The target is the bacterial phosphocarrier protein HPr.

Target sequence: MKSFDYVMTAPEGIHSRPAGALVKKAQEFESEILVSFGGKSANARKLFALMKLGVKRGDTVSVTAEGADEELASSAMADFLASHF

Starting minibinder sequence: PDLLEEVLEQSMRDALEEIDASGDSPEEKDRKVREILDFNRRHLGRPFRRVVRRMRRRGLLSRRHLRILREVQ

Co-folded model of the target and the binder:
Amino acid sequence: MKSFDYVMTAPEGIHSRPAGALVKKAQEFESEILVSFGGKSANARKLFALMKLGVKRGDTVSVTAEGADEELASSAMADFLASHF
Amino acid sequence: PDLLEEVLEQSMRDALEEIDASGDSPEEKDRKVREILDFNRRHLGRPFRRVVRRMRRRGLLSRRHLRILREVQ
């Protein structure tokens, strides 16, 4: 299992169009990718669960990746968040 | 193709099919379908309307789904 924290900088947080892009990025990997905030966790492949987390700009999320490609998935997700969120 | 609409359509299909296939009572199915459609309408606006139109044209929405869509305007 690989894990990291990320501070959201995207003005709308995890919402509509950015959330859709996150779902598609997560689909590239075999690993189960979870985004956690405020005591809740959402599978990064599930659009509605992600949006219901209520993550806004300035919030810190925890991201975990667990699976055969967890190191690649974790690294790619960190880069993706830094570039889009 | 619009990436958000592609993801939204698949997410809606998955959620609605799961509710339809569940052992829930008809009233619980109605409530769950309404909750999903209300959420999508409120937070996704125009992309939601486009996806619904496409799904309706392709016959992907049941009688329950169509009835509740009219109620959540």
């Amino acid at each position: 299992m690989k894990s990291f924290d990320y501070v959201m900088t995207a003005p709308e947080g995890i919402h509509s169009r950015p959330a859709g892009a996150l779902v598609k990025k997560a689909q590239e990997f075999e690993s189960e990718i979870l985004v956690s905030f405020g005591g809740k966790s959402a599978n990064a492949r599930k659009l509605f669960a992600l949006m219901k987390l209520g993550v806004k700009r300035g919030d810190t999320v925890s991201v975990t990746a667990e699976g055969a490609d967890e190191e690649l998935a974790s690294s790619a997700m960190a880069d993706f968040l830094a570039s889009h969120f | 193709p619009d990436l958000l609409e592609e993801v939204l359509e698949q997410s809606m299909r998955d959620a609605l099919e799961e509710i339809d296939a569940s052992g829930d009572s008809p009233e619980e199915k109605d409530r769950k379908v309404r909750e999903i459609l209300d959420f999508n309408r409120r937070h996704l606006g125009r992309p939601f309307r486009r996806v619904v139109r496409r799904m309706r044209r392709r016959g992907l929405l049941s009688r329950r789904h169509l009835r509740i869509l009219r109620e959540v305007q």

All structures and effects on binding described here come from computed models of the complex, and none has been measured.

## Round 1: S11E

In helix 1 of the binder, S11E replaces a serine that rests against the target's Phe48. The variant ranks about level with the starting design, which remains the parent sequence. Glu11 reaches HPr's Lys46, Leu47 and Phe48 and hydrogen-bonds to the backbone of the latter two. Losses elsewhere may offset this gain, as the binder's Leu3 and Met12 part from target Ala21 and Phe48, respectively.

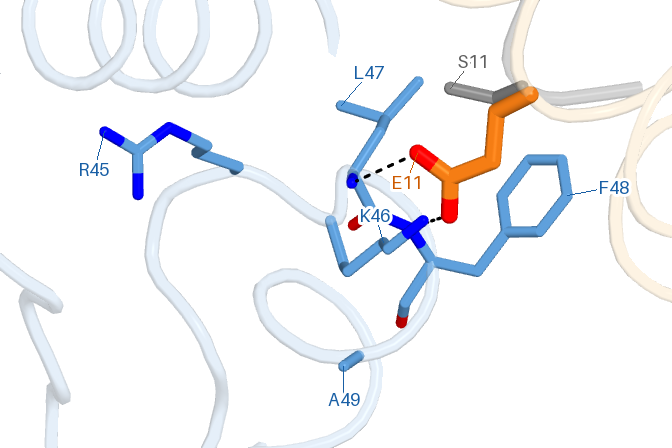
S11E beside HPr residues Arg45 to Ala49, with the old side chain in gray, the new one in orange and target residues in blue. Here and below, any dashes link polar atoms that lie close in one sampled model; a bond that most other predictions lack is treated as absent in the text.

## Round 2: L4H

Leu4, in binder helix 1, lies against HPr's Ser16 and Arg17. With L4H, the design ranks far worse. His4 keeps only Arg17, and the binder's Leu3, Glu6 and Leu44 also lose contacts, suggesting that a flat, polar ring here unsettles the wider interface.

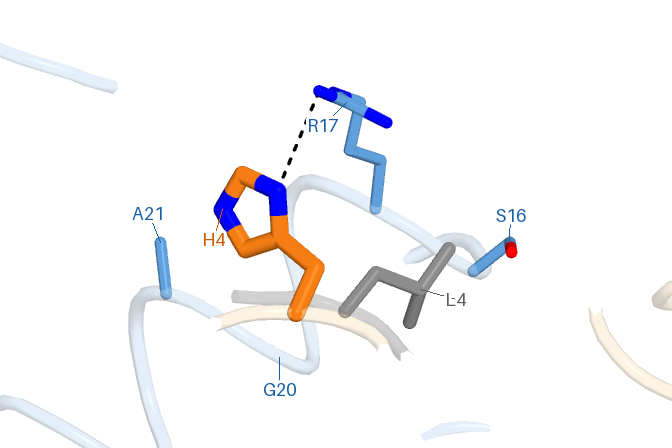
L4H with target residues Ser16, Arg17, Gly20 and Ala21.

## Round 3: N40W

N40W enlarges a residue of binder helix 2 that touches the target's Phe48. The substitution is predicted to impair binding. Trp40 still meets Phe48, and helix 2 gains contacts, but the binder's Leu8, Ser11 and Met12 all leave that ring. The bulky indole seems to engage one helix at the expense of the other.

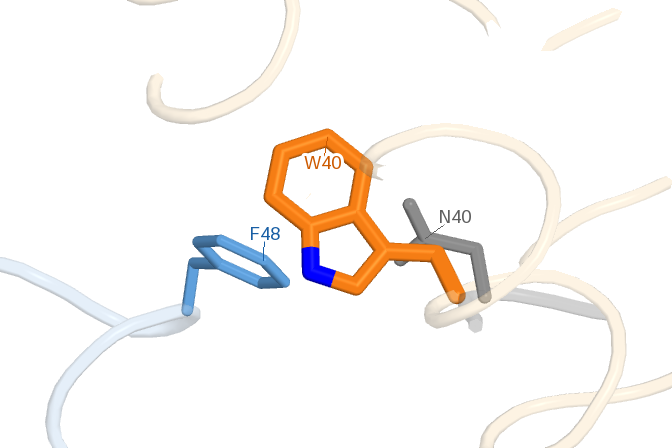
N40W next to the target's Phe48.

## Round 4: D2Q

Asp2, in the binder's opening loop, forms a salt bridge with HPr's Arg17, and D2Q removes its charge. By the model, this variant is less likely to bind. Gln2 finds no lasting partner, and the binder's Leu4 also loses Arg17. The charge pair may hold the arginine where the leucine can reach it.

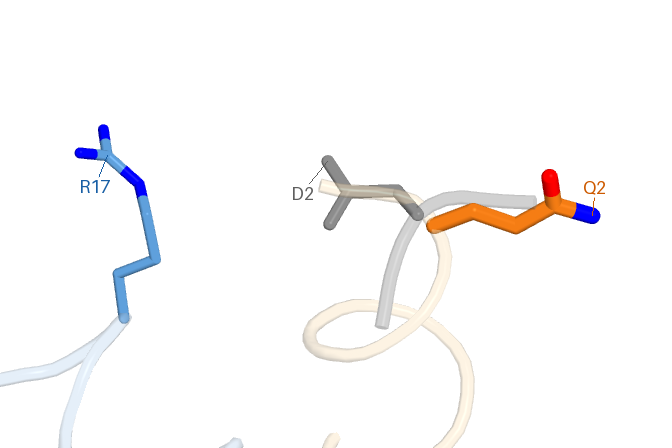
D2Q with Arg17 of HPr.

## Round 5: E6Q

E6Q neutralizes a glutamate in binder helix 1 that pairs with target Lys24. The ranking is essentially unchanged, and the parent sequence stays. Gln6 makes no consistent contact with HPr, so the salt bridge appears to contribute little, as is common for charge pairs exposed to water.

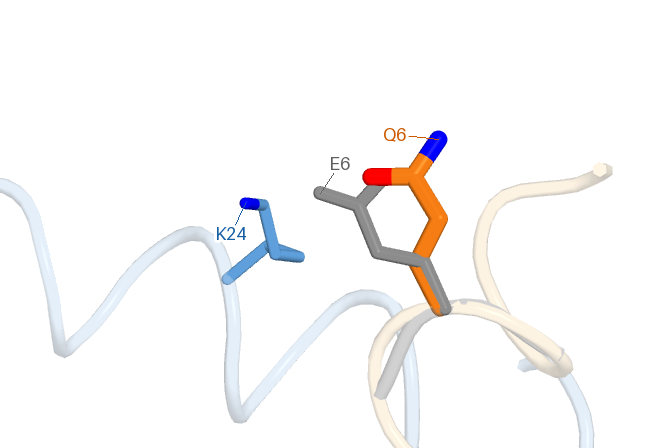
E6Q near the target's Lys24.

## Round 6: L8I

Leu8 of binder helix 1 contacts HPr's Leu47 and Phe48, and L8I moves its branch point closer to the backbone. Predicted binding is much the same, so leucine is retained. Ile8 only grazes these residues, which suggests that close packing at this position is dispensable.

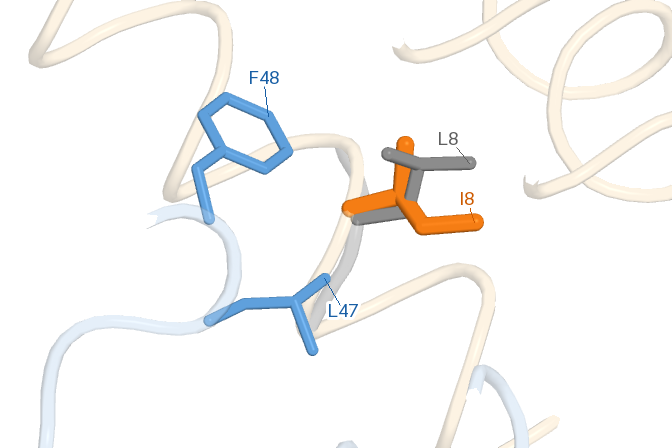
L8I alongside target residues Leu47 and Phe48.

## Round 7: E6W

E6W puts a large aromatic group in place of the binder glutamate that bridges to target Lys24. This design ranks worse, and Trp6 scarcely reaches the lysine. Since glutamine gives up the same bridge without evident cost, the penalty probably comes from tryptophan's bulk or hydrophobicity.

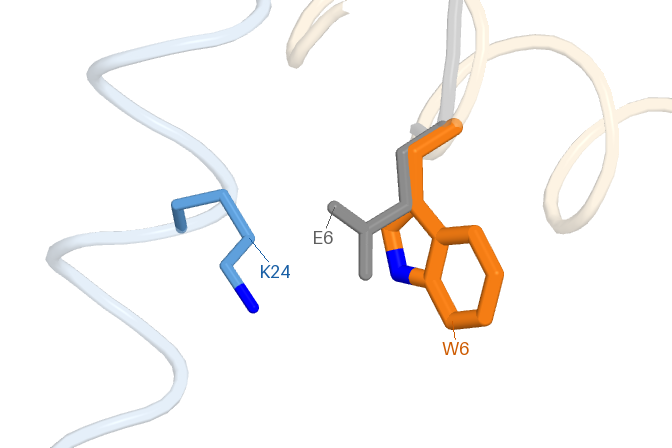
E6W with Lys24 of HPr.

## Round 8: F39Q

Phe39, in binder helix 2, leans on the target's Met51 and Lys52. Exchanging its ring for a polar amide, F39Q, makes the design far less likely to bind, by the model. No reliable bound arrangement emerges, so the new contacts cannot be read. A plausible inference is that the ring is a hydrophobic anchor.

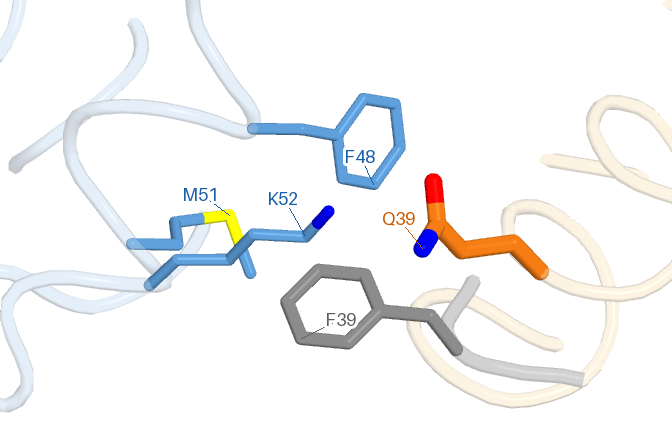
F39Q with target residues Phe48, Met51 and Lys52.

## Round 9: I36L

I36L alters a residue of binder helix 2 that only brushes HPr's Phe48. The variant ranks better and becomes the parent sequence. Leu36 now sits against Phe48, as does the binder's Phe39, while its Leu3 shifts from target Ala21 to Gly20. Leucine branches farther from the backbone and favors helices, either of which may help seat helix 2 on the ring.

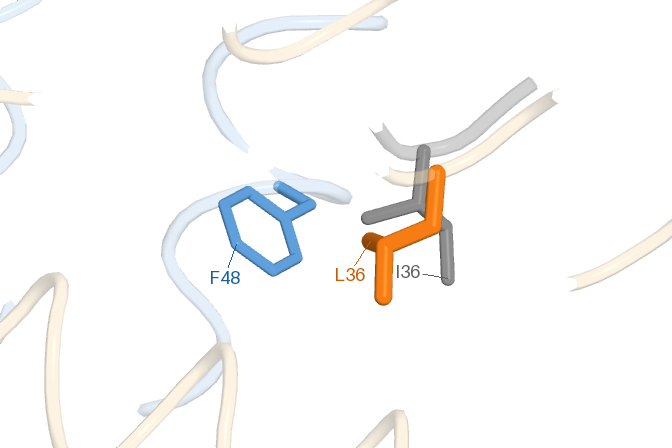
I36L beside the target's Phe48.

## Round 10: A15L

Ala15, in binder helix 1, makes marginal contact with target Phe48, and A15L lengthens it. The result ranks worse than the new parent sequence. Leu15 does reach the ring, while the binder's Leu3 moves back from HPr's Gly20 to Ala21. These contacts do not clearly explain the decline.

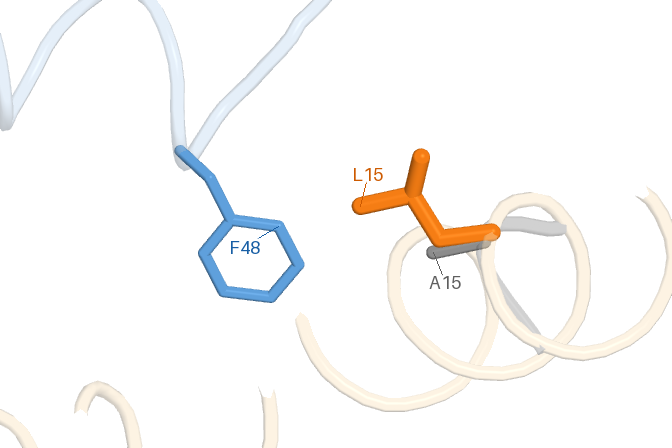
A15L with Phe48 of HPr.

## Round 11: L4Y

L4Y introduces a phenol ring where the binder's leucine meets target Ser16 and Arg17. It is predicted to impair binding severely. Tyr4 keeps both partners, but the binder's Leu3, Glu6 and Met12 lose HPr's Gly20, Lys24 and Phe48, respectively. As with histidine, a ring here appears to disturb how helix 1 lies.

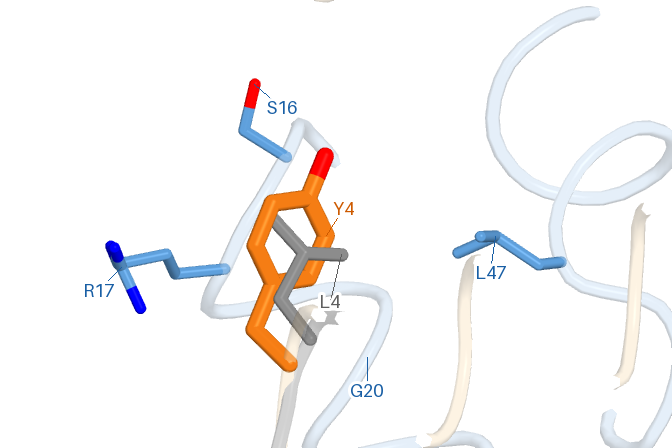
L4Y among target residues Ser16, Arg17, Gly20 and Leu47.

## Round 12: L36F

The binder's Leu36, resting on target Phe48, becomes aromatic with L36F. The design ranks far worse. Phe36 still touches Phe48, but the binder's Met12 and Phe39 no longer do. The larger, stiffer side chain probably crowds them away from a surface that leucine shares.

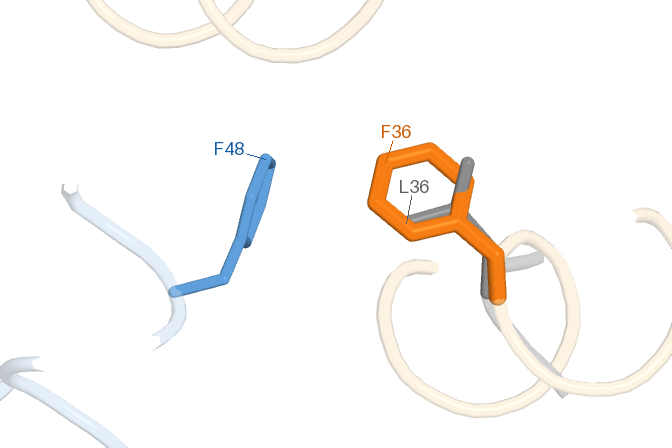
L36F next to the target's Phe48.

## Round 13: M12Y

M12Y replaces a methionine of binder helix 1 that also contacts HPr's Phe48. By the model, binding is about as likely as before, and the substitution is not kept. Tyr12 preserves the contact, although the binder's Leu3 loses target Gly20. This position seems to have room for either a flexible chain or a ring.

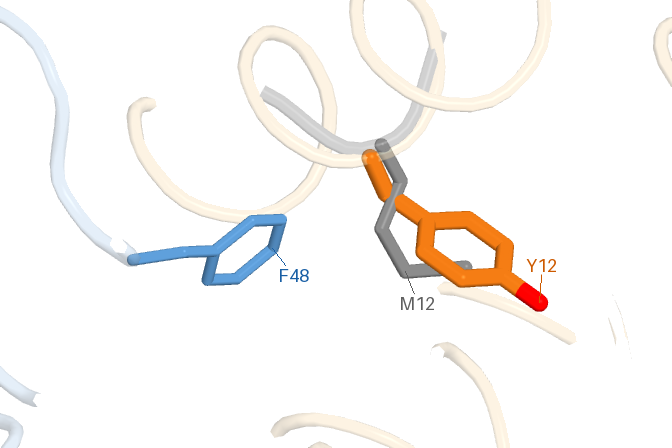
M12Y with Phe48 of HPr.

## Round 14: V33I

Val33, in binder helix 2, has no persistent contact with HPr. V33I leaves the ranking much as it is, and the parent sequence stands. Ile33 likewise stays clear of the target, which probably explains why the extra carbon matters so little.

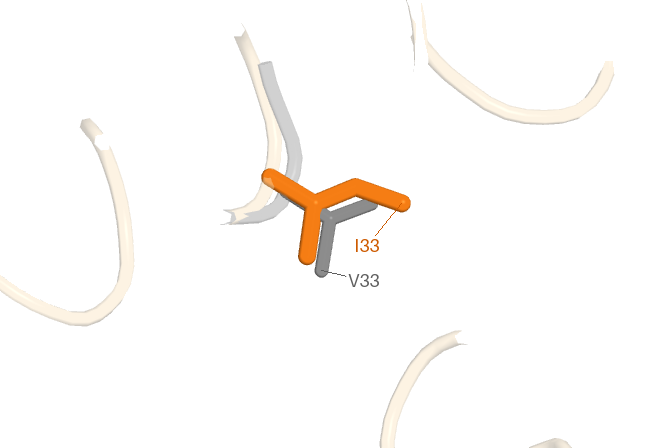
V33I, with no target residue near enough to be drawn.

## Round 15: S11D

In the current parent sequence, Ser11 of helix 1 touches target Leu47 and Phe48. S11D is predicted to improve binding and is carried forward. Asp11 lies against HPr's Lys46 and Leu47 and hydrogen-bonds to the backbone of Leu47 and Phe48. The binder's Val7 gains target Gly20, and its Glu35 gains Phe48 and a salt bridge to Lys52, although its Leu3 leaves Gly20 and its Leu8 and Met12 leave Phe48.

Backbone amides near the start of a helix are good partners for a carboxylate. Glutamate bonds to the same residues without benefit, so aspartate's shorter reach may fit better, though the two substitutions are made in different parent sequences.

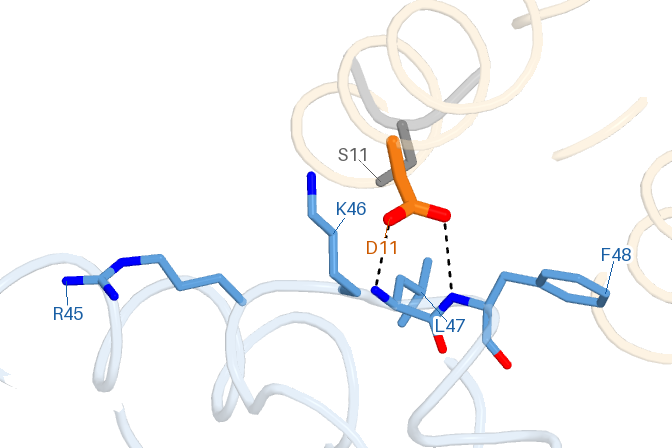
S11D with target residues Arg45, Lys46, Leu47 and Phe48.

## Round 16: F39I

The binder's Phe39 now spans HPr's Phe48, Met51 and Lys52, and F39I swaps it for a smaller, branched hydrophobe. The variant ranks far worse. Ile39 touches the same residues, so the contacts alone do not account for the drop. Taken with F39Q, the result suggests a need for the ring's broad, flat surface.

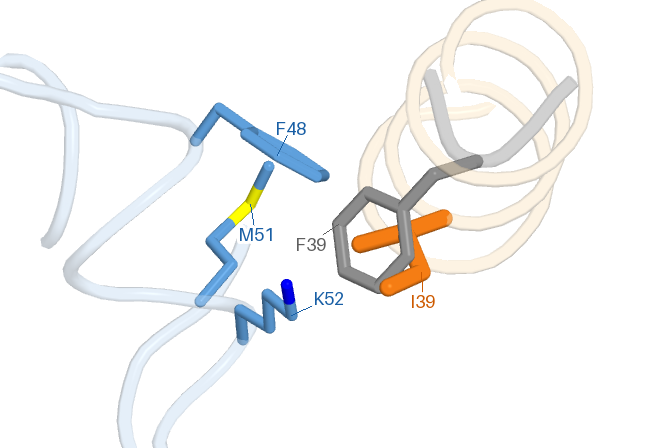
F39I beside Phe48, Met51 and Lys52 of HPr.

## Round 17: E35W

E35W replaces the glutamate of binder helix 2 that touches target Phe48 and pairs with Lys52. The model finds this design much less likely to bind. Trp35 keeps Phe48 but cannot form the salt bridge. The lost charge, the added bulk or both may be responsible.

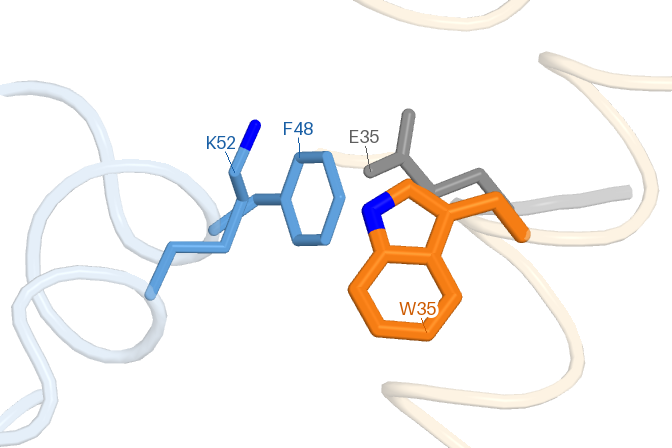
E35W with target residues Phe48 and Lys52.

## Round 18: G23E

G23E adds an acidic side chain at a binder loop position with no regular contact with HPr. Predicted binding hardly changes, and glycine stays in the parent sequence. Glu23 also remains off the interface, consistent with the neutral result. Elsewhere, the binder's His43 gains packing and a backbone hydrogen bond with target His15, to no apparent advantage.

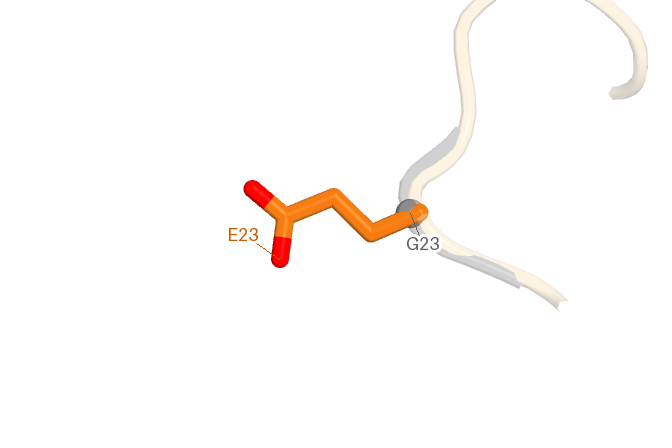
G23E, with no HPr residue close enough to show.

## The final design and its interface

The best design is S11D/I36L, which ranks far better than the start and has a confidently predicted interface.

Final sequence: PDLLEEVLEQDMRDALEEIDASGDSPEEKDRKVRELLDFNRRHLGRPFRRVVRRMRRRGLLSRRHLRILREVQ

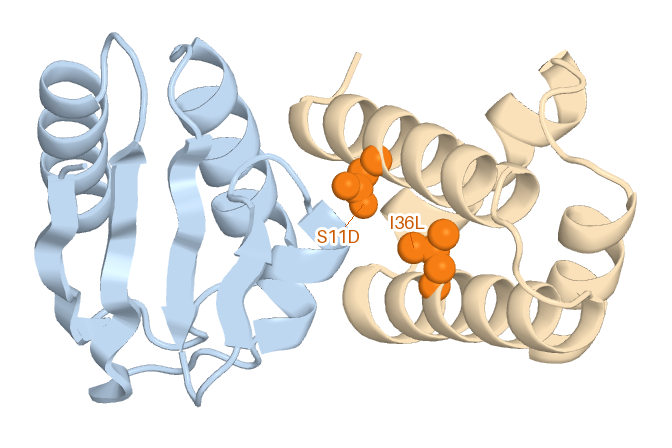
The final complex, with HPr in pale blue, the binder in pale orange and the substituted side chains, Asp11 and Leu36, as orange spheres.

The predictions favor a binder that covers HPr's hydrophobic Leu47, Phe48 and Met51 with closely fitted side chains. On binder helix 2, this means leucine at position 36 and phenylalanine at 39. On helix 1, it means keeping Leu4 against target Ser16 and Arg17. The binder's Leu3, Val7 and Leu44 add further packing, though their preferences are untested.

Around this core, the predictions favor acidic binder residues: Asp2 for target Arg17, Asp11 for the backbone of Leu47 and Phe48, and Glu35 for Lys52. The binder's Asp14 also pairs with target Lys46 in the final model, whereas its Glu6 bridge to Lys24 appears expendable. Binder positions 8, 12, 23 and 33 tolerate the substitutions tried.

The models disfavor rings at binder positions 4 and 36, tryptophan at 6, 35 or 40, leucine at 15, and loss of the charge at 2 or the ring at 39. Around HPr's Phe48 in particular, they favor a complementary shape over added bulk.